# Nanobody variants against a Photobacterium FeeM-domain protein

The target was the N-acyl amino acid synthase FeeM catalytic core domain-containing protein from Photobacterium.

Target sequence, possibly a single domain: MDIHSLKNHYCATPALLDEAFAIRYQAYLQQGYIDTNNQQRLEDEFDHMPNNHTFVLRQNNQSIASLRISIINQQPGWIDIPVKRLFPETFMELEKQYDTLVELNRLTVLPDITDFSATVPLALFANAMHLTEVTGKTLVICAARKNHKRFYERLGFKKITDYKRYPTLKFDTAMFVSEWDPCSDLLAQYPLAVHYPQLKSALSNHDWAQILS

Starting nanobody, numbered sequentially along the chain: EVQLVESGGGLVQPGGSLTLSCAASGFTFSDALMAWYRQAPGKKRELVAGIVKEEYPFYMDSVKGRFTISRDNAKNSVYLQMNSLRAEDTAVYYCATNPDYYSPRAYRDENLLWGQGTLVTVSS

Predicted complex (target, then binder):
């Protein structure tokens, strides 16, 4: 996987969001996590909430992967995020400890993409790297499957719940959390062969500051 | 010229119900984010509920399960059904829109267009 061929895009249009929905459908269907549907799309109510931001990763102008970043801060009229529904008691305890909770979810890659170095997930996680520069005390959260445990632990995440089944999906997941700076942890976990300075987020810290203000 | 005209506010007892309506004109309604905000005395204006298309409503936590937002694209109208009303729901309610919903700046106050507001008072 050549990192110079990869480019992050913020889904600021219906067309880009639709690409993300198609990627999710194909990835989850191939893994047996969902049944077929007529739209060949996987979207939910969170995709249209103001605190949820979807990104696609393109390789040579073809969208190959997607990520959703869901953000909760201590504002009146908080909008829901996916992990709050699955682990409400644990989430409520975390809300007491942090100014901002950031959930990385819907991390999906088209089935025909070969990625031995986890370059695609790391490229997508770059979209969160400037976010933590403009937030207060921040916790990053992933709801992750058992077979992805080692990947997240190498990125500095710690599992803090038992595994639980999503009501609409055919896999178990647990809450993994980290206070890590994605930029520093990416450099620490992956050798110089992954040329981190070429890995660009779709949104700058300036962009995130405007979105969150 | 964008116009949003709210109606349906009034005085209601705790536990009662009201339906707010917002008639919209001057923009492409079917593509726009439509939202309800409220402002209680001495407080900042806050998002209550929003809807994208006819099938993707969202709500602040304190009204979820009690309030229902809906839209009728044929009538260029958005509605807020408010049930099980509480004294804390007392506020001026504003209809708001952003025709450029998918911009990263869609939900910022400076990018929203506002109606004149309709007063809801919940009092015993």
């Amino acid at each position: 996987m050549d990192i110079h061929s990869l480019k992050n895009h913020y889904c600021a249009t219906p067309a880009l969001l639709d690409e993300a929905f198609a990627i999710r459908y194909q990835a989850y269907l191939q893994q047996g996590y969902i049944d077929t549907n007529n739209q060949q799309r996987l979207e939910d109510e969170f995709d249209h909430m103001p605190n949820n931001h979807t990104f696609v990763l393109r390789q040579n102008n073809q969208s190959i992967a997607s990520l959703r970043i869901s953000i909760i801060n201590q504002q009146p009229g908080w909008i829901d995020i996916p992990v709050k529904r699955l682990f409400p008691e644990t989430f409520m305890e975390l809300e007491k400890q942090y100014d901002t909770l950031v959930e990385l979810n819907r991390l999906t890659v088209l089935p025909d993409i070969t990625d031995f170095s986890a370059t695609v997930p790391l490229a997508l996680f770059a979209n969160a790297m400037h976010l933590t520069e403009v937030t207060g005390k921040t916790l990053v959260i992933c709801a992750a499957r058992k077979n992805h445990k080692r990947f997240y632990e190498r990125l500095g995440f710690k599992k803090i719940t038992d595994y639980k089944r999503y009501p609409t999906l055919k896999f178990d997941t647990a809450m993994f959390v980290s206070e890590w700076d994605p930029c520093s942890d990416l450099l620490a976990q992956y050798p110089l062969a992954v040329h981190y300075p070429q890995l660009k987020s779709a949104l700058s810290n300036h962009d995130w500051a405007q979105i969150l203000s | 010229e964008v116009q949003l005209v709210e109606s349906g506010g009034g005085l209601v007892q705790p536990g009662g119900s009201l339906t707010l309506s917002c008639a919209a004109s001057g923009f492409t309604f079917s593509d726009a984010l439509m939202a309800w905000y409220r402002q209680a005395p001495g407080k900042k204006r806050e998002l209550v509920a929003g809807i994208v298309k006819e099938e993707y409503p969202f709500y602040m936590d304190s009204v979820k399960g009690r309030f229902t937002i809906s839209r009728d694209n044929a009538k260029n109208s958005v509605y807020l059904q408010m049930n099980s009303l509480r004294a804390e729901d007392t506020a001026v309610y504003y209809c708001a829109t952003n025709p450029d919903y998918y911009s990263p700046r869609a939900y910022r106050d400076e990018n929203l267009l506002w109606g004149q507001g309709t007063l809801v008072t919940v009092s015993s």

All structures and binding effects described here were predicted by computation, and none was measured in a laboratory.

## Mutant 1: Phe58→Trp + Asp100→Asn + Pro104→Ile

Predicted affinity improved after Phe58→Trp + Asp100→Asn + Pro104→Ile, and this mutant replaced the starting design as the incumbent, the best so far.

In the binder's CDR2 loop, Trp58 kept phenylalanine's contacts with target His48, Met49 and Pro50 and added a hydrogen bond to the His48 backbone, which a phenyl ring cannot donate. In CDR3, Ile104 lay against target Tyr10 and Ile211 as proline had, while position 100 made no lasting contact in either form. Elsewhere, binder Met60 reached target Trp78, and binder Tyr102 lost target Ala12. The new hydrogen bond plausibly helped, but this comparison alone could not divide the credit.

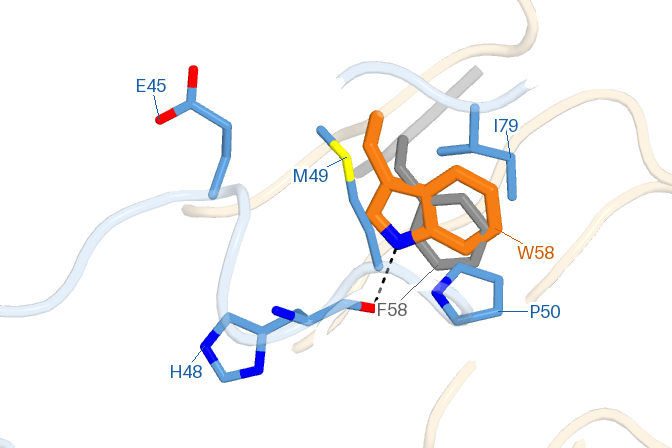
Phe58→Trp, with the old side chain in gray, the new one in orange, and target residues including His48, Met49 and Pro50 in blue. Each close-up shows one of several predicted models, with close polar atoms joined by dashes; the text counts only contacts that most of the models share.

## Mutant 2: Val52→Ile + Tyr56→Phe + Ile104→Thr

Val52→Ile + Tyr56→Phe + Ile104→Thr seemed to hurt predicted binding badly, and the incumbent stayed.

In CDR2, Val52 had touched target His48, while Tyr56 had rested on target Glu43, Asp44, Glu45 and His48 and hydrogen-bonded to Glu43. The mutant could not be placed reliably, so its contacts were unknown. One possible cost was putting a smaller, polar threonine beside target Tyr10 and Ile211.

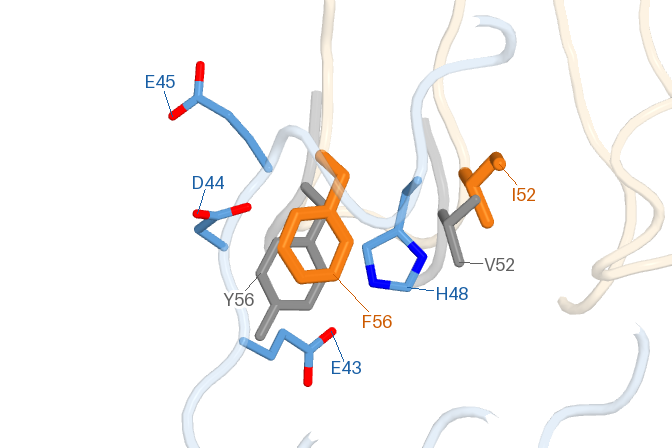
Tyr56→Phe and Val52→Ile beside target Glu43, Asp44, Glu45 and His48.

## Mutant 3: Tyr56→Lys + Arg105→Tyr + Arg108→Gln

The computed outcome of Tyr56→Lys + Arg105→Tyr + Arg108→Gln was a large loss, so none was kept.

In CDR3, Arg105 had only grazed target Gln210, whereas Arg108 had hydrogen-bonded to that residue's backbone and to target Ser213. No dependable complex emerged. Lysine at 56 might look suited to the acidic target residues nearby, but any attraction was apparently outweighed by losing the ring or by the other mutations.

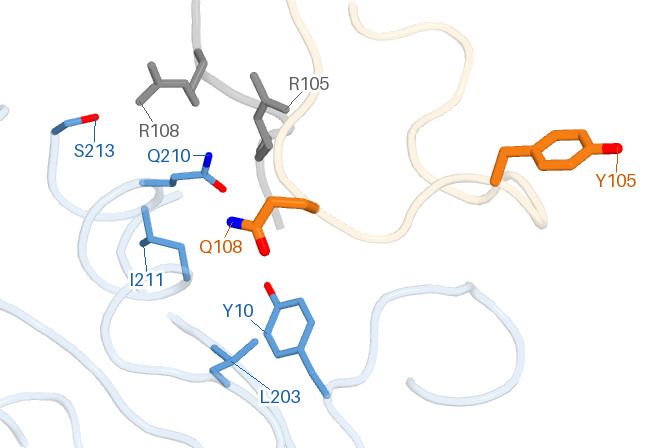
Arg108→Gln and Arg105→Tyr, overlaid on the incumbent's pose, near target Gln210, Ile211 and Ser213.

## Mutant 4: Tyr56→Arg + Tyr107→Phe + Arg108→Gln

For Tyr56→Arg + Tyr107→Phe + Arg108→Gln, the result was a heavy loss of predicted binding relative to the incumbent, which was retained.

Binder Tyr107, in CDR3, had leaned on target Pro50 and hydrogen-bonded to the target His48 backbone. Phenylalanine lacks the hydroxyl for that bond, but with positions 56 and 108 also altered and the binding geometry unresolved, the cause stayed open.

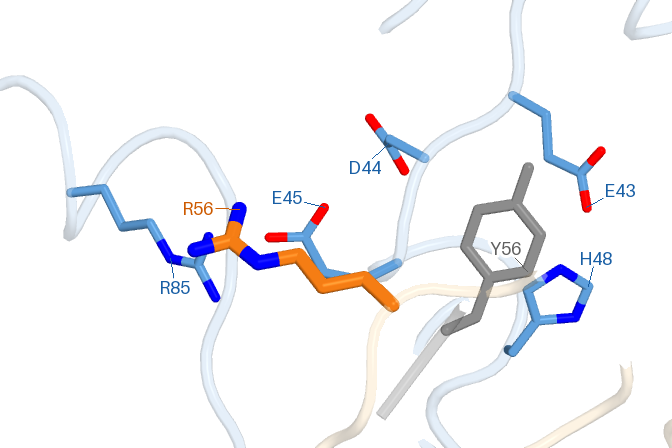
Tyr56→Arg, superimposed on the incumbent's pose, with target Glu43, Glu45, His48 and Arg85.

## Mutant 5: Tyr56→Leu + Pro57→Asn + Trp58→Met

With Tyr56→Leu + Pro57→Asn + Trp58→Met introduced, modelled affinity fell sharply, and the mutant was discarded.

Binder Pro57 had merely brushed target Glu45, but its aromatic neighbours had covered much of the target stretch from Glu43 to Pro50. The new arrangement was uncertain. Removing both rings and the rigid proline may have cost CDR2 its shape as well as its contact surface.

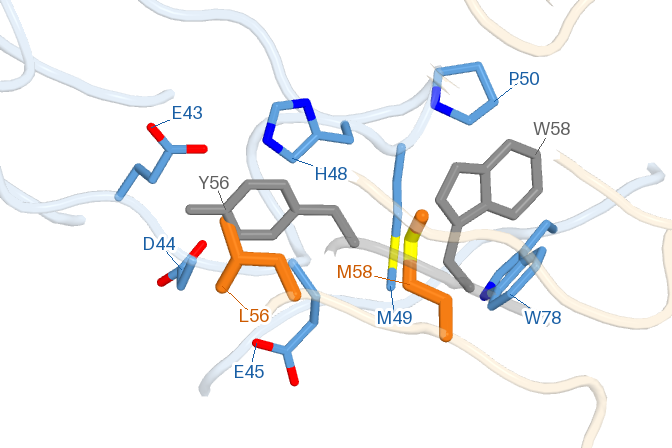
Tyr56→Leu and Trp58→Met with target Glu43, Glu45, His48, Met49 and Pro50.

## Mutant 6: Val52→His + Ile104→Asn + Tyr107→Asn

According to the prediction, Val52→His + Ile104→Asn + Tyr107→Asn bound far worse than the incumbent, which remained.

The original side chains had met the target at His48, at Tyr10 and Ile211, and at Pro50, respectively. All three replacements were more polar and probably harder to bury, although there was no trustworthy structure to confirm this.

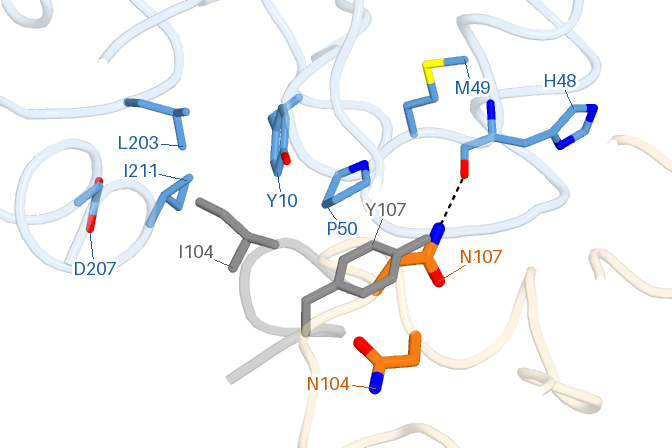
Tyr107→Asn and Ile104→Asn near target Tyr10, His48, Pro50 and Ile211.

## Mutant 7: Tyr56→Arg + Tyr102→Glu + Tyr107→His

Expected affinity after Tyr56→Arg + Tyr102→Glu + Tyr107→His was greatly reduced, leaving the incumbent in place.

Binder Tyr102, in CDR3, had covered target Thr13, Pro14 and Leu17, a largely nonpolar patch unlikely to welcome glutamate. Three interface tyrosines went at once, however, and the mutant found no convincing orientation, so no single change could be blamed.

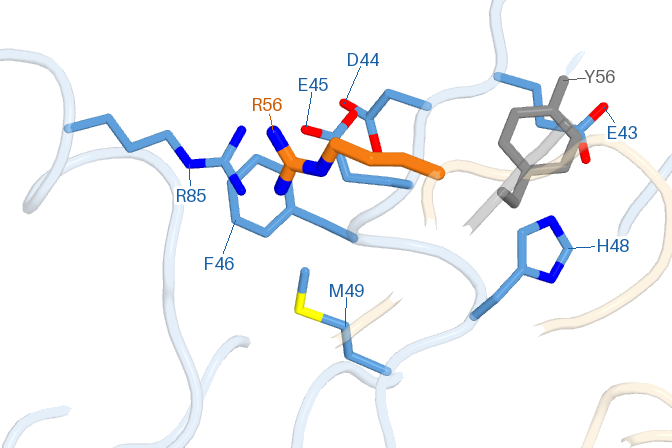
Tyr56→Arg, laid onto the incumbent's pose, beside target Glu43, Asp44, Glu45 and His48.

## Mutant 8: Trp58→Phe

Trp58→Phe appeared to hurt predicted binding, so tryptophan was kept.

This reversal isolated one part of mutant 1 and showed that tryptophan was preferred in this background. Its larger ring and its hydrogen bond to the target His48 backbone were likely reasons, though the phenylalanine's contacts could not be assigned here.

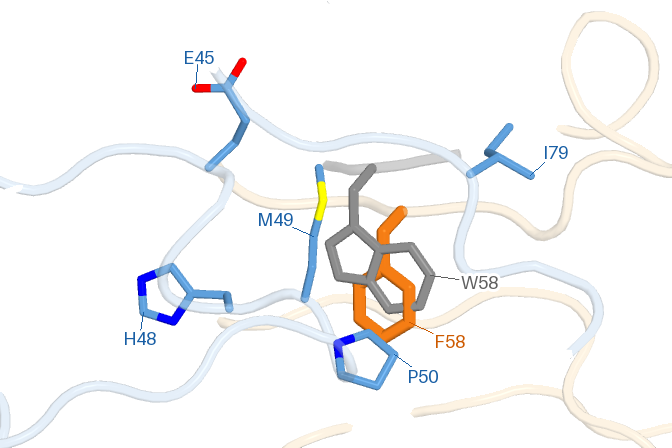
Trp58→Phe next to target His48, Met49 and Pro50.

## Mutant 9: Arg105→Gly

The outcome of Arg105→Gly for predicted engagement of the target was a large improvement, making this the new incumbent.

Arginine had skimmed target Gln210, and glycine made only glancing contact with Gln210 and Ile211. Binder Tyr102 regained target Ala12, yet binder Tyr107 and Arg108 lost their hydrogen bonds to the target backbone. These contacts did not explain so large a gain. Glycine may have relieved crowding or let CDR3 adopt a more favorable bend.

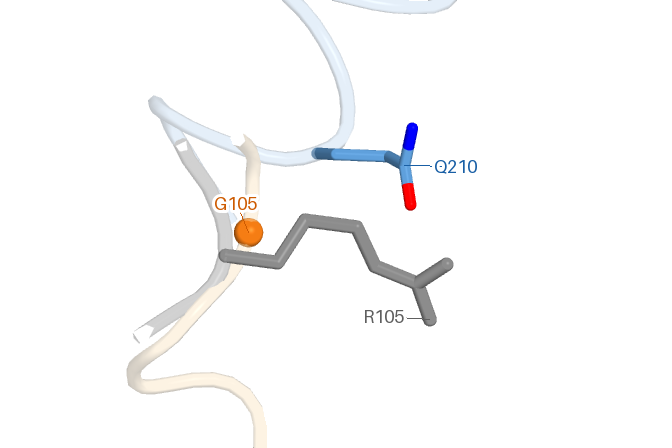
Arg105→Gly beside target Gln210.

## Mutant 10: Tyr101→Arg + Tyr102→Phe + Ser103→Arg

For Tyr101→Arg + Tyr102→Phe + Ser103→Arg, computed binding showed a loss against the incumbent, and the set was dropped.

In CDR3, Arg101 hydrogen-bonded to target His48, which tyrosine had scarcely reached. Phe102 preserved the packing at its position, and Arg103 gave up serine's faint contact with target Ala12. Binder Arg108 recovered its bond to the target Gln210 backbone, but binder Trp58 lost its hydrogen bond. Salt bridges from framework Asp61 and Lys64 to target Lys84 and Asp80 also disappeared, so distant losses may have outweighed the gains.

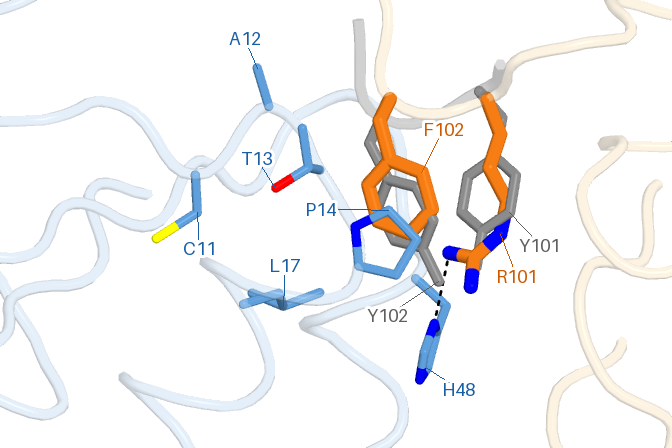
Tyr102→Phe and Tyr101→Arg with target Ala12, Thr13, Pro14, Leu17 and His48.

## Mutant 11: Lys53→Arg + Tyr56→Arg + Arg108→Leu

Once Lys53→Arg + Tyr56→Arg + Arg108→Leu were introduced, predicted affinity dropped steeply, and the incumbent stood.

Binder Lys53, in CDR2, had formed a salt bridge with target Glu43, which arginine could in principle preserve. The missing ring at 56 and leucine's inability to hydrogen-bond to target Ser213 were likelier suspects, but the complex was too uncertain to tell.

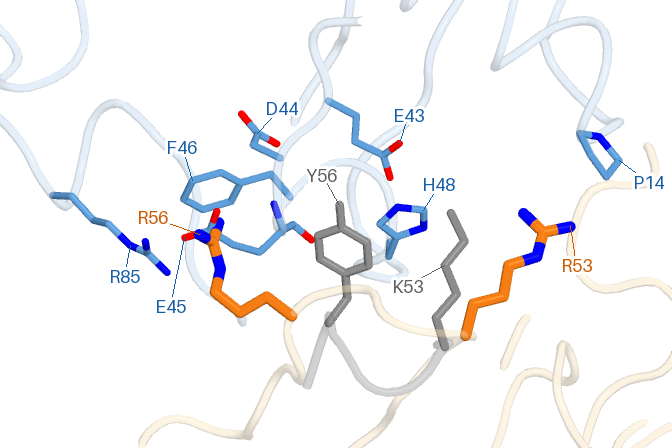
Tyr56→Arg and Lys53→Arg, overlaid on the incumbent's pose, near target Glu43, Asp44, Glu45 and His48.

## Mutant 12: Tyr56→Thr + Gly105→Leu + Arg108→Thr

Tyr56→Thr + Gly105→Leu + Arg108→Thr was predicted to bind much worse than the incumbent and was set aside.

No clear binding mode emerged. The short threonines probably could not reproduce tyrosine's coverage around target Glu43 or arginine's reach to target Ser213, while leucine restored bulk where glycine had helped.

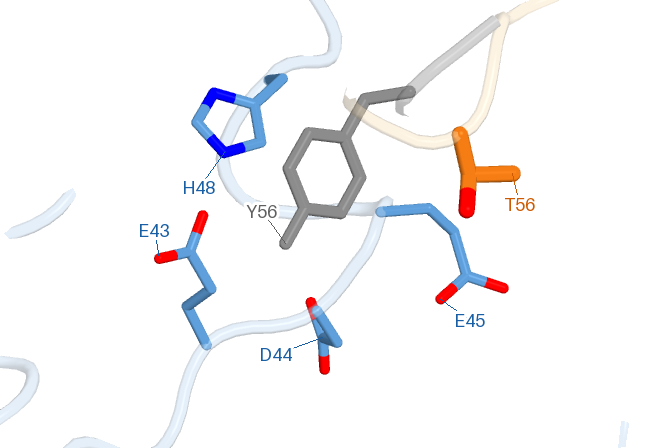
Tyr56→Thr, placed in the incumbent's pose, with target Glu43, Asp44, Glu45 and His48.

## Mutant 13: Tyr56→Asn + Trp58→Leu + Ile104→Phe

Modelled affinity after Tyr56→Asn + Trp58→Leu + Ile104→Phe was much lower, and the incumbent was unchanged.

Binder Ile104 had by now nestled among target Tyr10, Leu203, Asp207, Gln210 and Ile211. Phenylalanine may have fitted that site poorly, but both CDR2 rings were also removed, and the new contacts could not be established.

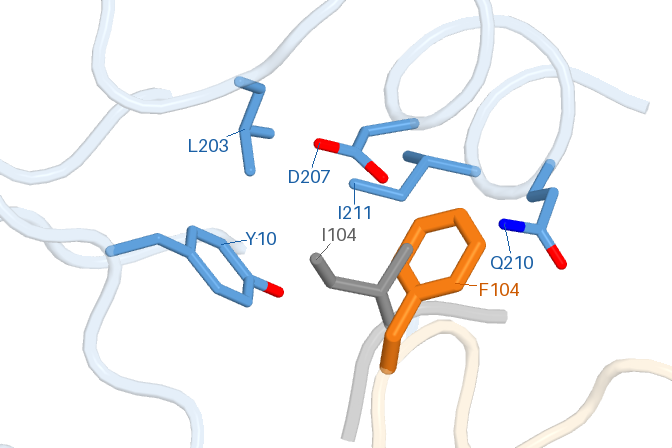
Ile104→Phe, superimposed on the incumbent's pose, among target Tyr10, Leu203, Asp207, Gln210 and Ile211.

## Mutant 14: Gly105→Glu

Gly105→Glu seemed to damage computed binding severely, so glycine stayed.

Glycine's light contact with target Gln210 and Ile211 offered little to lose, yet the mutant had no well-defined placement. Since both positive arginine and negative glutamate did far worse than glycine, size or backbone freedom probably mattered more than the sign of the charge.

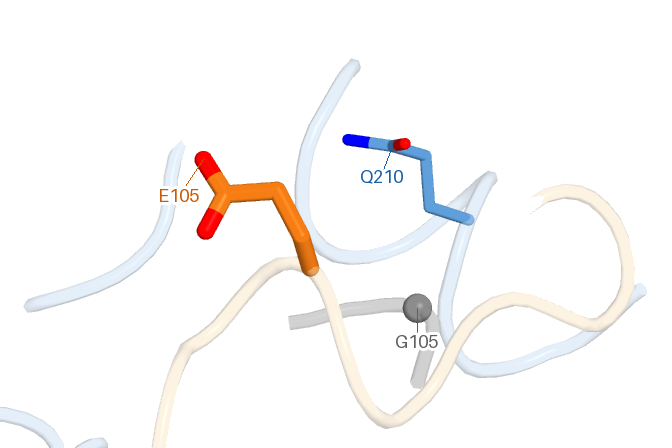
Gly105→Glu, laid onto the incumbent's pose, next to target Gln210.

## Mutant 15: Tyr56→Asp + Tyr102→Asp + Tyr107→Asp

The predicted effect of Tyr56→Asp + Tyr102→Asp + Tyr107→Asp on target engagement was a major loss, and nothing was carried forward.

Three broad rings became small carboxylates. Repulsion from target Glu43, Asp44 and Glu45 and lost packing around target Pro14 and Pro50 were reasonable explanations, though there was no reliable complex to inspect.

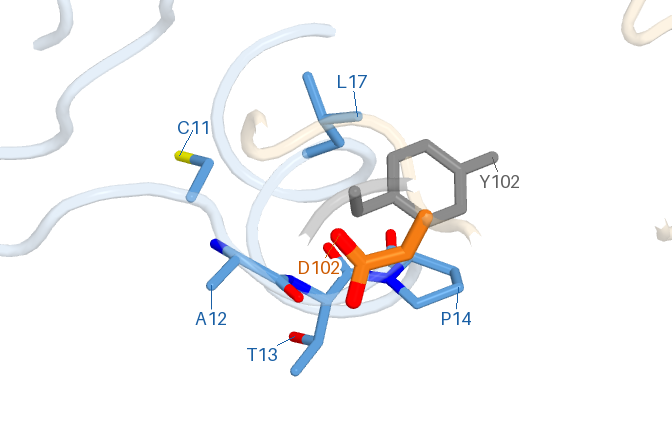
Tyr102→Asp, overlaid on the incumbent's pose, near target Ala12, Thr13, Pro14 and Leu17.

## Mutant 16: Ile104→Tyr

For Ile104→Tyr, the result was a large loss of modelled binding relative to the incumbent, which kept its isoleucine.

Tyrosine still met target Tyr10, Leu203 and Ile211 but no longer contacted Asp207 or Gln210 in the target helix. This single mutation suggested that the site suited a compact aliphatic group better than a long ring with a polar tip.

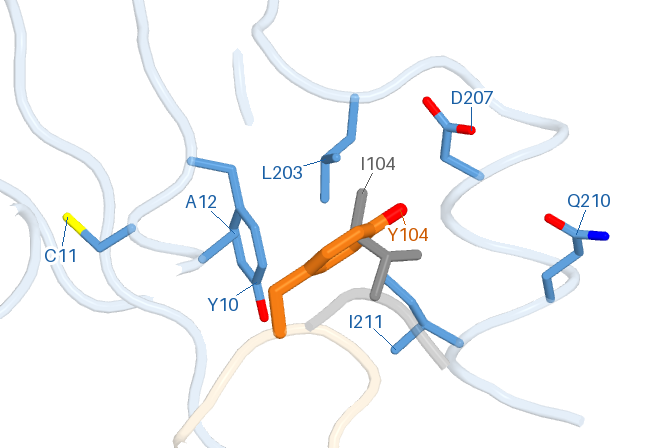
Ile104→Tyr among target Tyr10, Leu203, Asp207, Gln210 and Ile211.

## Mutant 17: Tyr56→Phe + Trp58→Phe + Ile104→Pro

With Tyr56→Phe + Trp58→Phe + Ile104→Pro in place, predicted affinity fell, and the incumbent held.

Binder Phe56 lost the hydrogen bond to target Glu43 and the contact with Glu45. Binder Phe58 touched target His48 without bonding to its backbone, and Pro104 retained only target Tyr10 and Ile211. Binder Leu47 gained target Pro50 and binder Tyr107 regained its backbone bond to target His48, apparently too little compensation.

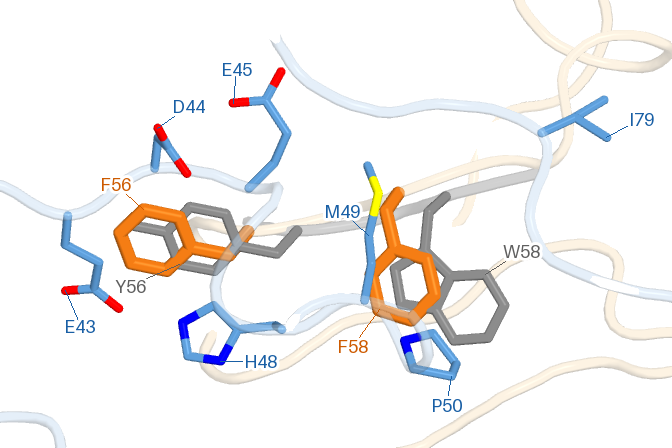
Tyr56→Phe and Trp58→Phe with target Glu43, Glu45, His48, Met49 and Pro50.

## Mutant 18: Tyr56→Phe + Ser103→Lys + Tyr107→Trp

According to the prediction, Tyr56→Phe + Ser103→Lys + Tyr107→Trp bound better than the incumbent and took its place.

Binder Phe56 lost the hydrogen bond to target Glu43 but kept all of tyrosine's packing, so the hydroxyl was dispensable in this combination. Lys103, like serine, hardly reached target Ala12, and Trp107 set a larger ring against target Pro50. Binder Lys53 gained packing against target Glu43 and His48, and binder Trp58 against His48. A closer fit there may explain the gain, though no mutation was isolated.

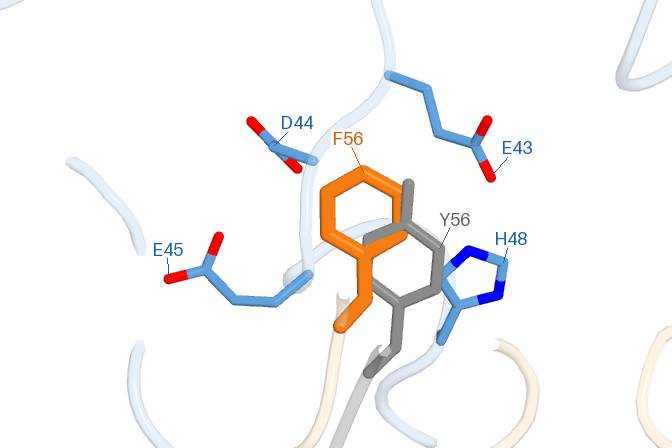
Tyr56→Phe beside target Glu43, Asp44, Glu45 and His48.

## The resulting design and what the target favors

Mutant 18 was the best overall and was predicted to bind far better than the start. It carried Tyr56→Phe + Phe58→Trp + Asp100→Asn + Ser103→Lys + Pro104→Ile + Arg105→Gly + Tyr107→Trp, and its interface was modelled with confidence.

Its sequence: EVQLVESGGGLVQPGGSLTLSCAASGFTFSDALMAWYRQAPGKKRELVAGIVKEEFPWYMDSVKGRFTISRDNAKNSVYLQMNSLRAEDTAVYYCATNPNYYKIGAWRDENLLWGQGTLVTVSS

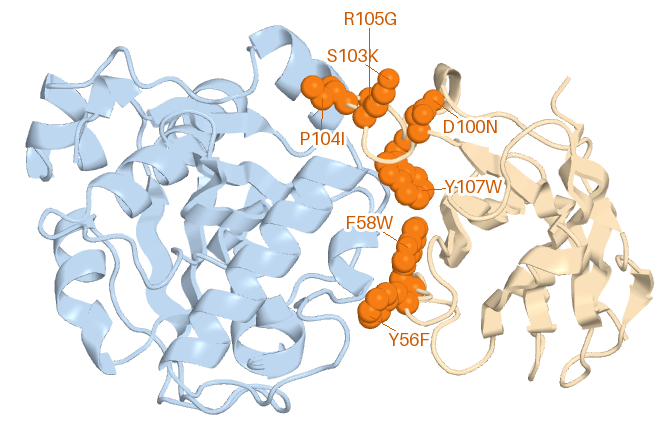
The whole final complex, with the target in pale blue, the binder in pale orange, and side chains that differ from the start as orange spheres.

The predictions favored aromatic coverage of the target stretch from Glu43 to Pro50. On the binder, that meant tryptophan at 58, bonded to the target His48 backbone, with phenylalanine or tyrosine at 56 and tryptophan or tyrosine at 107. They also favored isoleucine at 104 against target Tyr10 and Ile211, glycine at 105, and a ring at 102 over target Pro14 and Leu17. Single mutations supported the choices at 58, 104 and 105, while the others rested on combinations.

Around this core, binder Lys53, Asp61 and Lys64 formed salt bridges with target Glu43, Lys84 and Asp80, binder Met60 lay against target Trp78, and binder Arg108 hydrogen-bonded to target Gln210 and Ser213. The predictions disfavored bulk at 105, a ring or a polar group at 104, and combinations that traded the core aromatics for small or charged side chains, even when the charge looked complementary to the target.